Designing a nanobody against a DUF2267 domain-containing protein

The site on this DUF2267 domain-containing protein from Tunicatimonas pelagia poses a problem of mixed chemistry. Its helices and connecting loops place hydrophobic side chains among acidic, basic and neutral polar ones, so a binder has to cover nonpolar surface without leaving the neighboring polar groups short of partners. The binder here is a 119-residue nanobody (VHH).

Target sequence: MPKLSQYHRLHLTYLDEILVPIARELGYSENTEQALALIESLFSTICRILPFSQAIQLFTALPLPFQALTLGRWEVDRWLPNPITSLSDLLDEVVASHPQLYPKGETGKVLAQHTLLAIMKVVSVHTSPPELEQIISVLPSDARERIYASIALYHHNQINTPTSKVSTL

Starting nanobody: QVQLVESGGGLVQAGGSLRLSCAASGITDPVILNGWYRQAPGKERELVAGIFVGDGSTYYADSVKGRFTISRDNAKNTVYLQMNSLKPEDTAVYYCAALVPRGGFVDYWGQGTQVTVSS

Co-folded model of the target and the binder:
């Protein structure tokens, strides 16, 4: 047996605990390739636009499987003249940087926002409350209430009514 | 063959209500997002409402929040738009759409249904 088994086990943990839950929230449960592309577009954009100190803050607070998603993107920086300060501007940058991944117009921004919320729901399962706050604090402040509301609903459904078809937001 | 068929459009007095339906057939990949769009003469097509199939979360344009409700019947593969408190500025052709992952993302569109709101 080659020594690939430890990398294979890490990959399986990533798929089972990170990618599949996010893909399920997005509606891709059996086809994770498109979900992964969306997830990567968010991390790639965020890692590229954050000031260095905030990028370090984000990386150190992320659970290890999510840190692996960011490592290569860390080394491919683009300088932006002004920081991104609103959720709308962040979502615009995600869509603009990935025109092959997102529908044109407002539909693309809606999908990008939905993807961000799906990521944060799953991240919240794998972080302590201080770590989660540290992660949220690098995102635009106008996203904060919506992220926490989505996380609260997600945790409720995971504990009290698993596999419910009646889901309201 | 993918087919999206809208119904329920028509003429209605201001303040009235209509319910649009969109029946989907022939889609073999999971639908991610169903959307209702509208286009008034001489204007660009705009997203009015969306529903994510995976978790049921919804989006509404600011101009229709509180008046329009999108919903989905998974068993019938049908999407609805309940339009209440209609205004003359809601007059448009309404299109349903489905976003599907297929080597990227593919939008499927219906033929459209006319909604006319008289004062």
């Amino acid at each position: 047996m080659p020594k690939l088994s430890q990398y294979h086990r890490l990959h399986l943990t990533y798929l089972d605990e990170i990618l599949v839950p996010i893909a399920r929230e997005l509606g891709y449960s059996e086809n994770t390739e498109q979900a992964l592309a969306l997830i990567e577009s968010l991390f790639s954009t965020i890692c590229r636009i954050l000031p260095f100190s905030q990028a370090i803050q984000l990386f150190t607070a992320l659970p290890l499987p999510f840190q692996a998603l960011t490592l290569g993107r860390w080394e491919v920086d683009r300088w932006l003249p002004n920081p991104i300060t609103s959720l709308s501007d962040l979502l615009d940058e995600v869509v603009a940087s990935h025109p092959q991944l997102y529908p044109k117009g407002e539909t693309g921004k809606v999908l990008a926002q939905h993807t961000l919320l799906a990521i944060m729901k799953v991240v919240s399962v794998h972080t302590s409350p201080p770590e989660l706050e540290q992660i949220i604090s690098v995102l635009p402040s106008d996203a904060r209430e919506r992220i926490y509301a989505s996380i609260a609903l997600y945790h409720h459904n995971q504990i009290n009514t698993p596999t419910s078809k009646v889901s309201t937001l | 063959q993918v087919q999206l068929v809208e119904s329920g459009g028509g003429l209605v007095q201001a303040g009235g209500s209509l319910r649009l339906s969109c029946a989907a057939s022939g889609i073999t990949d999971p639908v991610i997002l169903n959307g209702w769009y509208r286009q008034a003469p001489g204007k660009e097509r705009e997203l009015v409402a969306g529903i994510f199939v995976g978790d049921g979360s919804t989006y509404y344009a600011d101009s229709v929040k509180g008046r329009f409700t999108i919903s989905r019947d998974n068993a019938k593969n049908t999407v609805y738009l309940q339009m209440n408190s209609l205004k003359p500025e809601d007059t448009a052709v309404y299109y349903c759409a489905a976003l599907v992952p297929r080597g990227g993302f593919v939008d499927y569109w219906g033929q459209g249904t006319q909604v006319t709101v008289s004062s």

Residues are numbered sequentially along each chain, not by an antibody scheme. All structures and outcomes below are predictions, with no experiment behind them. Each variant is made from the best design so far, the baseline, and compared with it.

1. P101Y, in CDR3, is favored by the calculation. The binder's proline lies against target Tyr28 and Gln34, and tyrosine keeps both contacts while adding a hydrogen bond to Gln34. A broad ring plausibly suits this pairing of an aromatic and an amide. The gain comes even though binder Leu47 loses touch with target Glu106, and binder Phe105 with target Leu38 and Leu101. Tyr101 joins the baseline.

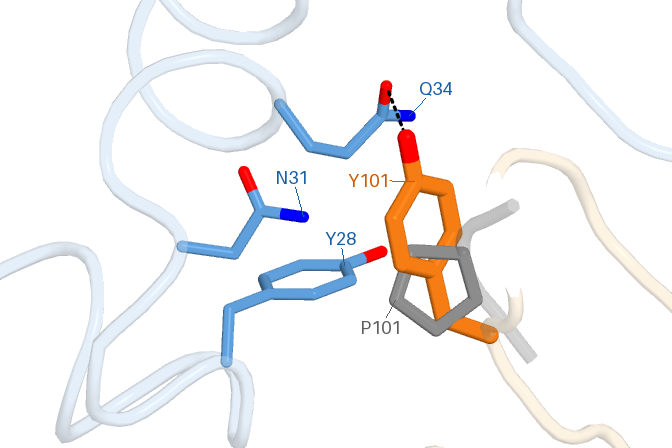
P101Y beside target Tyr28, Asn31 and Gln34, with the old side chain in gray, the new one in orange and target residues in blue. These views use one predicted model apiece and draw its polar contacts as dashes; only those that persist from model to model count as bonds in the text.

2. The calculation favors T58I, in CDR2. Neither threonine nor isoleucine makes a lasting contact with the target, so the contacts do not explain the gain. An effect on the nanobody's own local structure is possible, but that is a guess. Ile58 is carried forward.

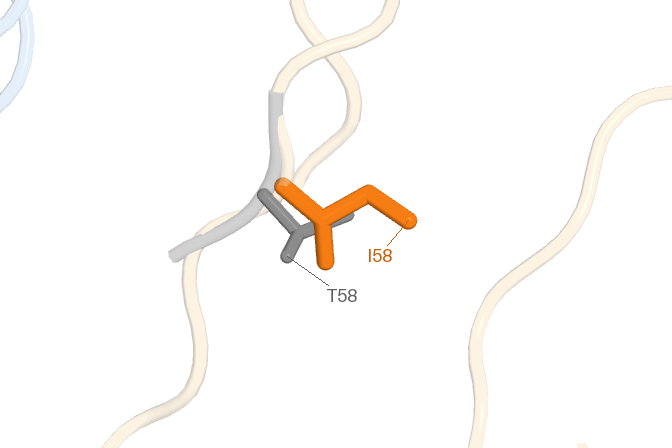
T58I, with no target residue near enough to be drawn.

3. D55N/S57Q/Y59N/F105H, three changes in CDR2 and one in CDR3, is strongly disfavored. Binder Asn55 hydrogen-bonds to the backbone of target Glu25 but lacks the aspartate's salt bridge to Lys121 and its contacts with His114. Gln57 still bonds to target His114. Asn59 only grazes the target, where tyrosine bonded to Glu106 and covered Val110. His105 gains hydrogen bonds to target Tyr28 and the Leu101 backbone but leaves Leu111. The nanobody also shifts, and its Ile32 comes off target Gly27. No one change can be blamed from this variant alone.

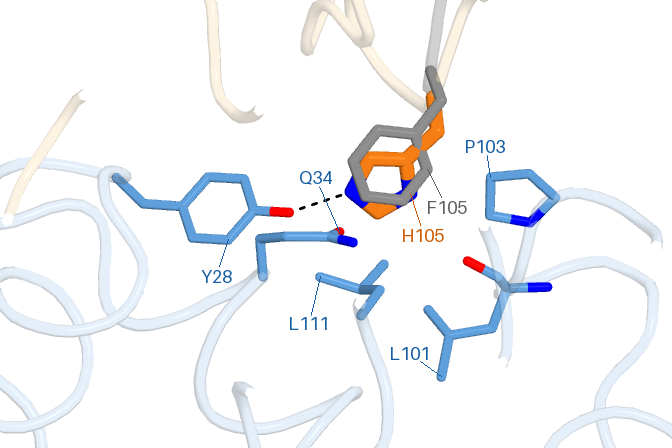
The F105H change, with target Tyr28, Gln34, Leu101, Pro103 and Leu111.

4. Y59N on its own is heavily disfavored by the calculation. Asparagine touches target Val110 and hydrogen-bonds to Gln113, but the tyrosine's bond to Glu106 is gone. The binder's framework Glu46 also ends up near target Glu106, pairing two negative charges. The likely lesson is that the long aromatic side chain does two jobs, covering the valine and reaching the glutamate, and a short amide cannot do both.

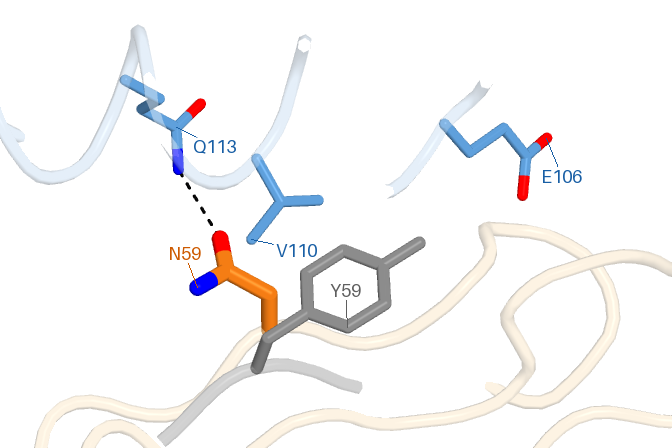
Y59N, with target Glu106, Val110 and Gln113.

5. With Y101F, the calculation has no real preference. Phenylalanine rests on target Tyr28 and Gln34 as tyrosine does, without the hydrogen bond to Gln34. Since removing the hydroxyl costs so little, the gain in variant 1 probably comes from the ring. The baseline keeps Tyr101.

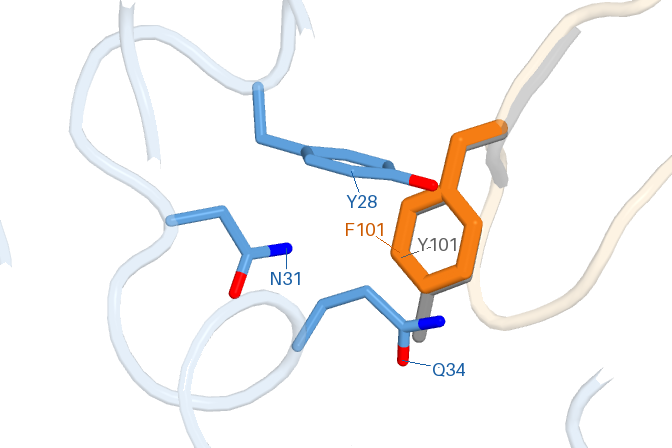
Y101F, with target Tyr28, Asn31 and Gln34.

6. L99Y, in CDR3, is disfavored by a wide margin. Leucine contacts target Pro103, and tyrosine reaches both Pro103 and Thr107. Elsewhere, however, binder Phe105 loses its packing against target Tyr28, and binder Asp55 its packing against Glu25. The larger side chain may be wedging the partners out of their best fit, so that a local addition costs contacts farther away.

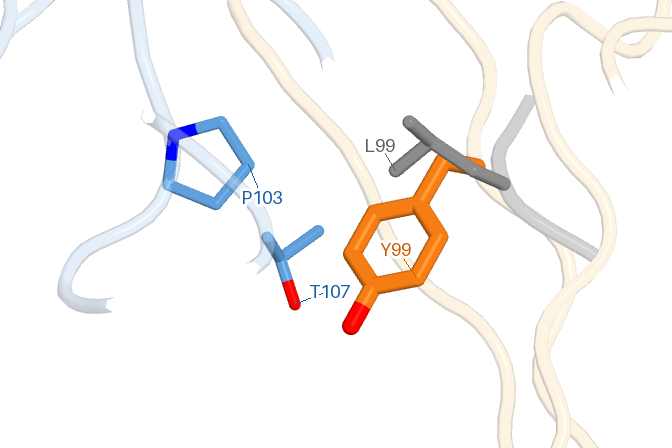
L99Y, with target Pro103 and Thr107.

7. The calculation strongly disfavors F52T, in CDR2. In the baseline, binder Phe52 sits on a patch formed by target Val110, Leu111 and His114. With threonine, the complex cannot be placed with confidence, so there are no new contacts to interpret. A small, partly polar side chain presumably leaves much of this largely hydrophobic patch uncovered.

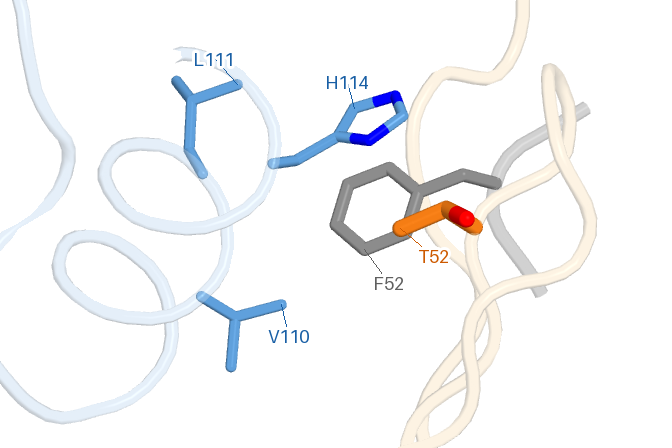
F52T, with target Val110, Leu111 and His114.

8. G54A, in CDR2, comes out about even with the baseline. Glycine and alanine both just brush the target stretch from Arg24 to Gly27, although neighboring binder Asp55 loses its packing against target Glu25. There seems to be room for a methyl group but no reward for it, and Gly54 stays.

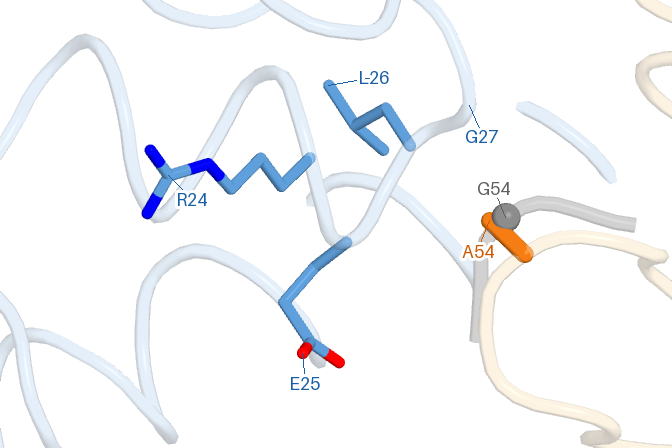
G54A, with target Arg24, Glu25, Leu26 and Gly27.

9. Y59K is sharply disfavored, and the prediction gives no dependable binding arrangement. On paper, lysine could replace the tyrosine's hydrogen bond to target Glu106 with a salt bridge. But a flexible chain is a poor substitute for a ring over Val110, and target Arg146 is also in the vicinity. Together with Y59N, this suggests that polar groups alone cannot do the tyrosine's job.

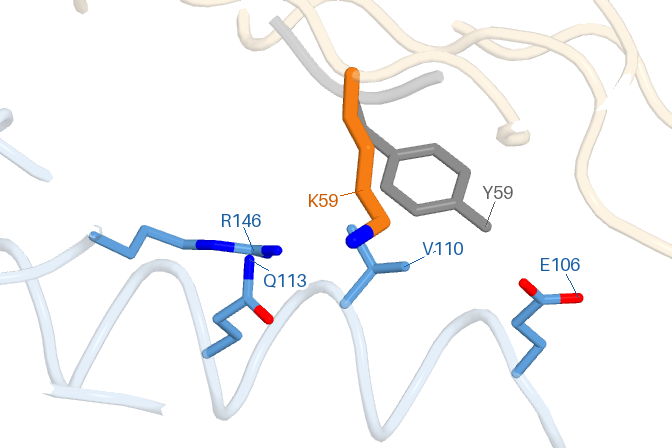
Y59K, with target Glu106, Val110, Gln113 and Arg146.

10. For F52Y, the result is strongly unfavorable. Just one hydroxyl is added to the ring that lies on target Val110, Leu111 and His114, yet the model no longer settles on a reliable complex. The hydroxyl may not fit, or may be buried without a partner. Taken with F52T, this points to a need for both the size and the nonpolar character of phenylalanine.

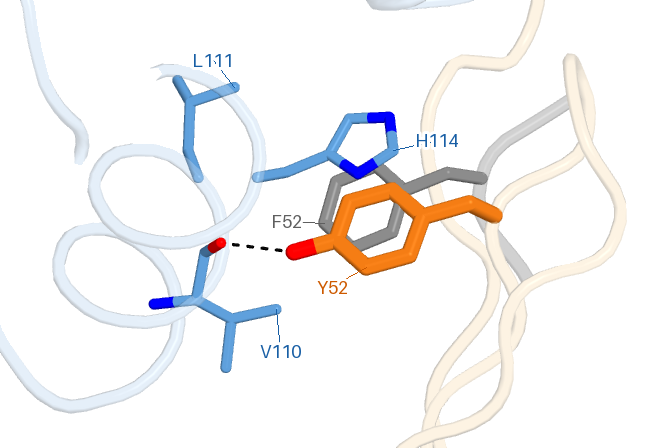
F52Y, with target Val110, Leu111 and His114.

11. S57D, in CDR2, is neither favored nor disfavored. The binder's serine hydrogen-bonds to target His114. Aspartate lies against that histidine without the bond and forms a salt bridge to target Arg146. One polar interaction appears to make up for the other, and the baseline retains Ser57.

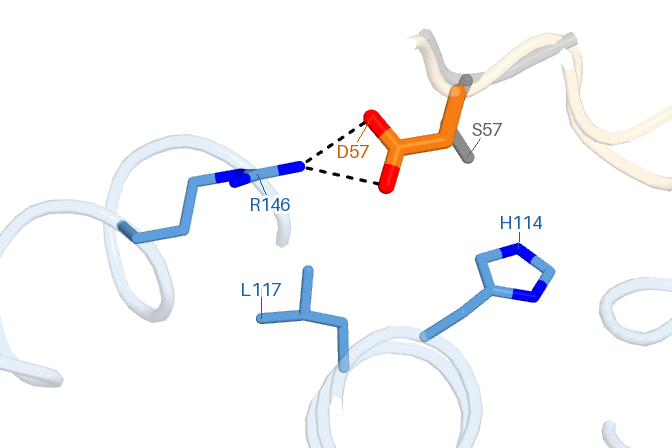
S57D, with target His114, Leu117 and Arg146.

12. F52P/G54A/Y59I/Y101A is heavily disfavored by the calculation and yields no trustworthy placement. It removes three binder rings at once: Phe52 from the target patch around Leu111, Tyr59 from Glu106 and Val110, and Tyr101 from Tyr28 and Gln34. G54A is tolerated alone, so the lost aromatics are the likelier cause, though their shares cannot be separated.

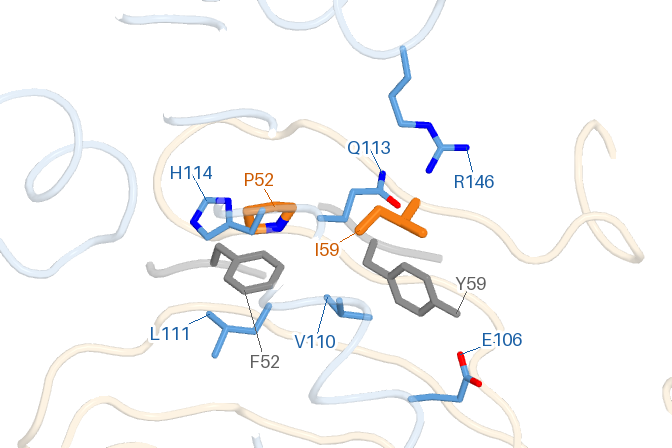
The Y59I and F52P changes, with target Glu106, Val110, Leu111, Gln113, His114 and Arg146.

13. The calculation disfavors D55A by a large margin. Binder Asp55 is close to target Glu25, so removing its charge might seem helpful. But it also forms a salt bridge to target Lys121, packs against and hydrogen-bonds to His114, and shares a backbone hydrogen bond with Glu25. With alanine, no convincing complex is predicted. The carboxylate's partners probably more than repay the nearby repulsion, which also fits the loss of the salt bridge in variant 3.

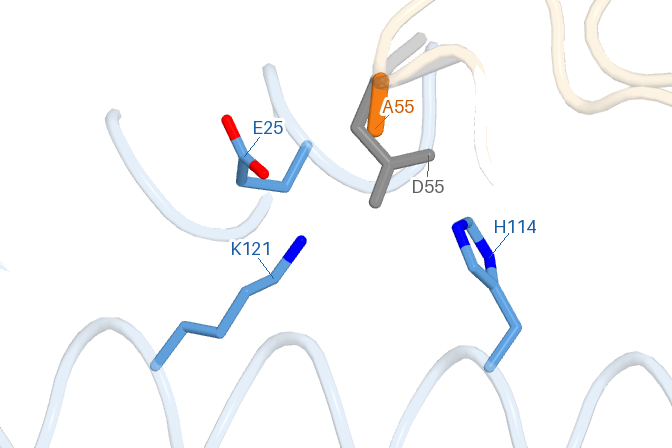
D55A laid onto the baseline's pose, with target Glu25, His114 and Lys121.

14. S57N is disfavored, though less severely. Asparagine touches target His114 but does not keep the serine's hydrogen bond. Unlike the similarly sized aspartate, it gains no salt bridge to Arg146 in exchange. The comparison suggests that this position needs a productive polar interaction, and that contact alone is not enough.

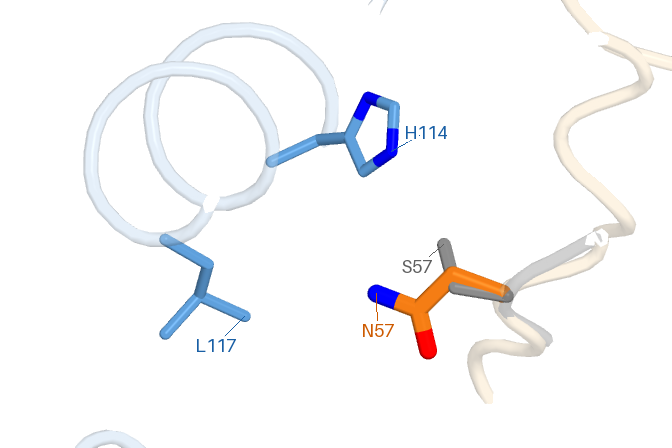
S57N, with target His114 and Leu117.

15. F105N, in CDR3, leaves the calculation essentially indifferent. Phenylalanine lies against target Tyr28, Pro103 and Leu111, whereas asparagine only skims Pro103. The nanobody shifts, and its Tyr101 trades the hydrogen bond to target Gln34 for packing and a hydrogen bond with Asn31. That rearrangement may offset the lost ring, so a residue with several contacts is not necessarily indispensable. Phe105 remains in the baseline.

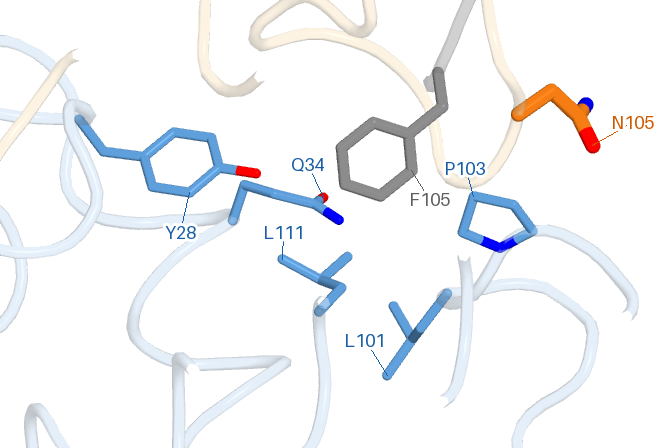
F105N, with target Tyr28, Gln34, Leu101, Pro103 and Leu111.

16. G54E is strongly disfavored by the calculation. Where glycine scarcely meets the target, glutamate presses on Gly27. Three other interactions go: binder Ile32 with target Gly27, binder Asp55's packing on Glu25, and binder Ser57's hydrogen bond to His114. Since alanine is tolerated, the trouble is probably the extra bulk, another negative charge near target Glu25, or both.

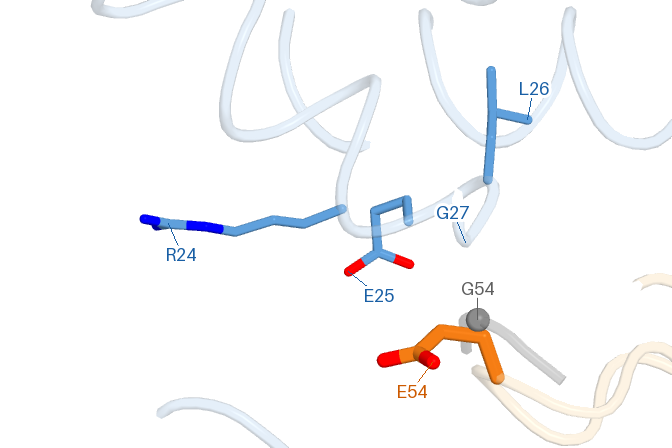
G54E, with target Arg24, Glu25, Leu26 and Gly27.

17. The calculation comes down heavily against Y101R. The tyrosine's packing on target Tyr28 and Gln34 has no clear replacement, because the arginine variant cannot be reliably positioned. Arginine is large and can donate hydrogen bonds, but both of those target residues are neutral. Given that tyrosine and phenylalanine fare alike, the spot seems to prefer an uncharged ring to a long, charged chain.

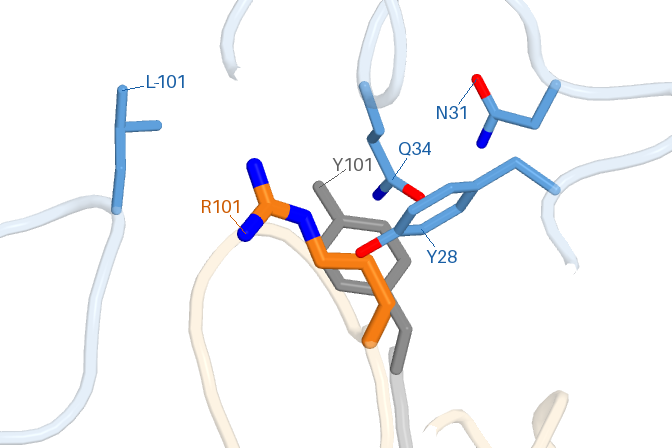
Y101R, with target Tyr28, Asn31, Gln34 and Leu101.

18. L99V/Y101F/F105Y/D107F, all in CDR3, is favored by the calculation. Binder Val99 gives up the leucine's contact with target Pro103, while binder Phe107 lies on target Pro103 and Thr107, where the aspartate made no steady contact. Phe101 stays against target Tyr28 and Gln34 but drops the hydrogen bond. Tyr105 now hydrogen-bonds to both of those residues and still touches target Pro103 and Leu111. The loop appears to have redistributed its jobs, perhaps with the smaller valine making room for the new ring. Only Y101F has been tried alone, with no clear effect, so the credit belongs to the set. All four changes enter the baseline.

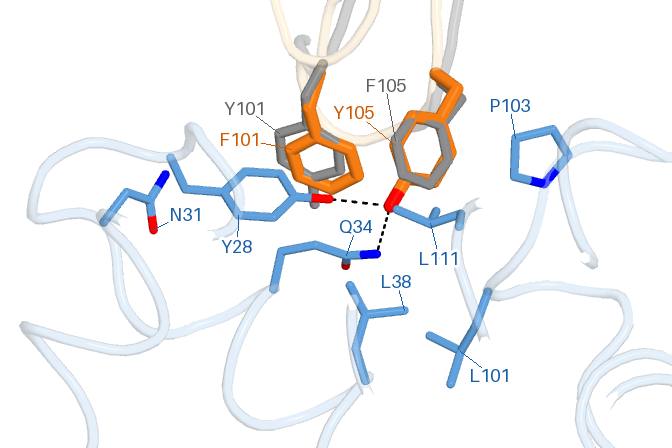
The F105Y and Y101F changes, with target Tyr28, Asn31, Gln34, Leu38, Leu101, Pro103 and Leu111.

Variant 18 is the best design overall, differing from the start by T58I/L99V/P101F/F105Y/D107F. The calculation favors it greatly over the starting nanobody and models its interface with confidence.

Final nanobody: QVQLVESGGGLVQAGGSLRLSCAASGITDPVILNGWYRQAPGKERELVAGIFVGDGSIYYADSVKGRFTISRDNAKNTVYLQMNSLKPEDTAVYYCAAVVFRGGYVFYWGQGTQVTVSS

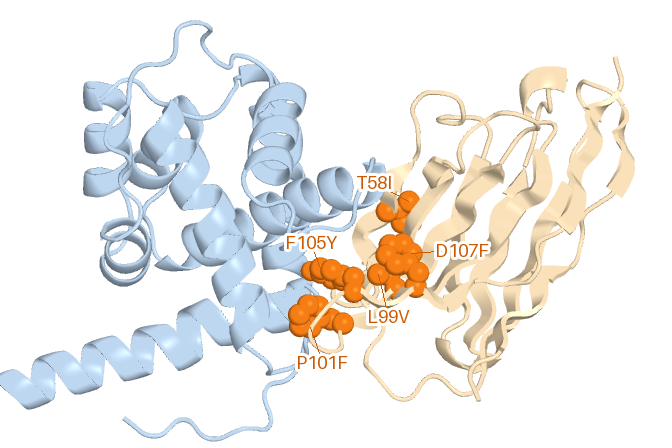
The final complex, with the target in pale blue, the binder in pale orange and the side chains that differ from the start as orange spheres.

The predictions favor a binder that preserves three CDR2 residues: Phe52 as a nonpolar ring on target Val110, Leu111 and His114; Asp55 as an acid meeting target Lys121 and His114; and Tyr59 spanning target Val110 and Glu106. Binder position 54 is best kept small, and position 57 does best with serine bonding to target His114 or aspartate pairing with Arg146. Isoleucine is preferred to threonine at 58, for reasons the contacts do not reveal. Binder Ile32 on target Gly27 and Tyr28, and framework Tyr37 bonding to target Thr107, appear in both the starting and final models but are untested.

In CDR3, the predictions favor an uncharged aromatic at binder position 101, against target Tyr28 and Gln34. Position 105 is more forgiving. The best combination puts tyrosine there, bonding to those same two residues, with valine at 99 and phenylalanine at 107 covering target Pro103 and Thr107.

On the same computed evidence, avoid shrinking or hydroxylating binder Phe52, removing the carboxylate at 55, or replacing Tyr59 with asparagine or lysine. Glutamate at 54, asparagine at 57, tyrosine at 99 and arginine at 101 are also disfavored. Across the site, a new contact is predicted to be a poor bargain when it disturbs several existing ones.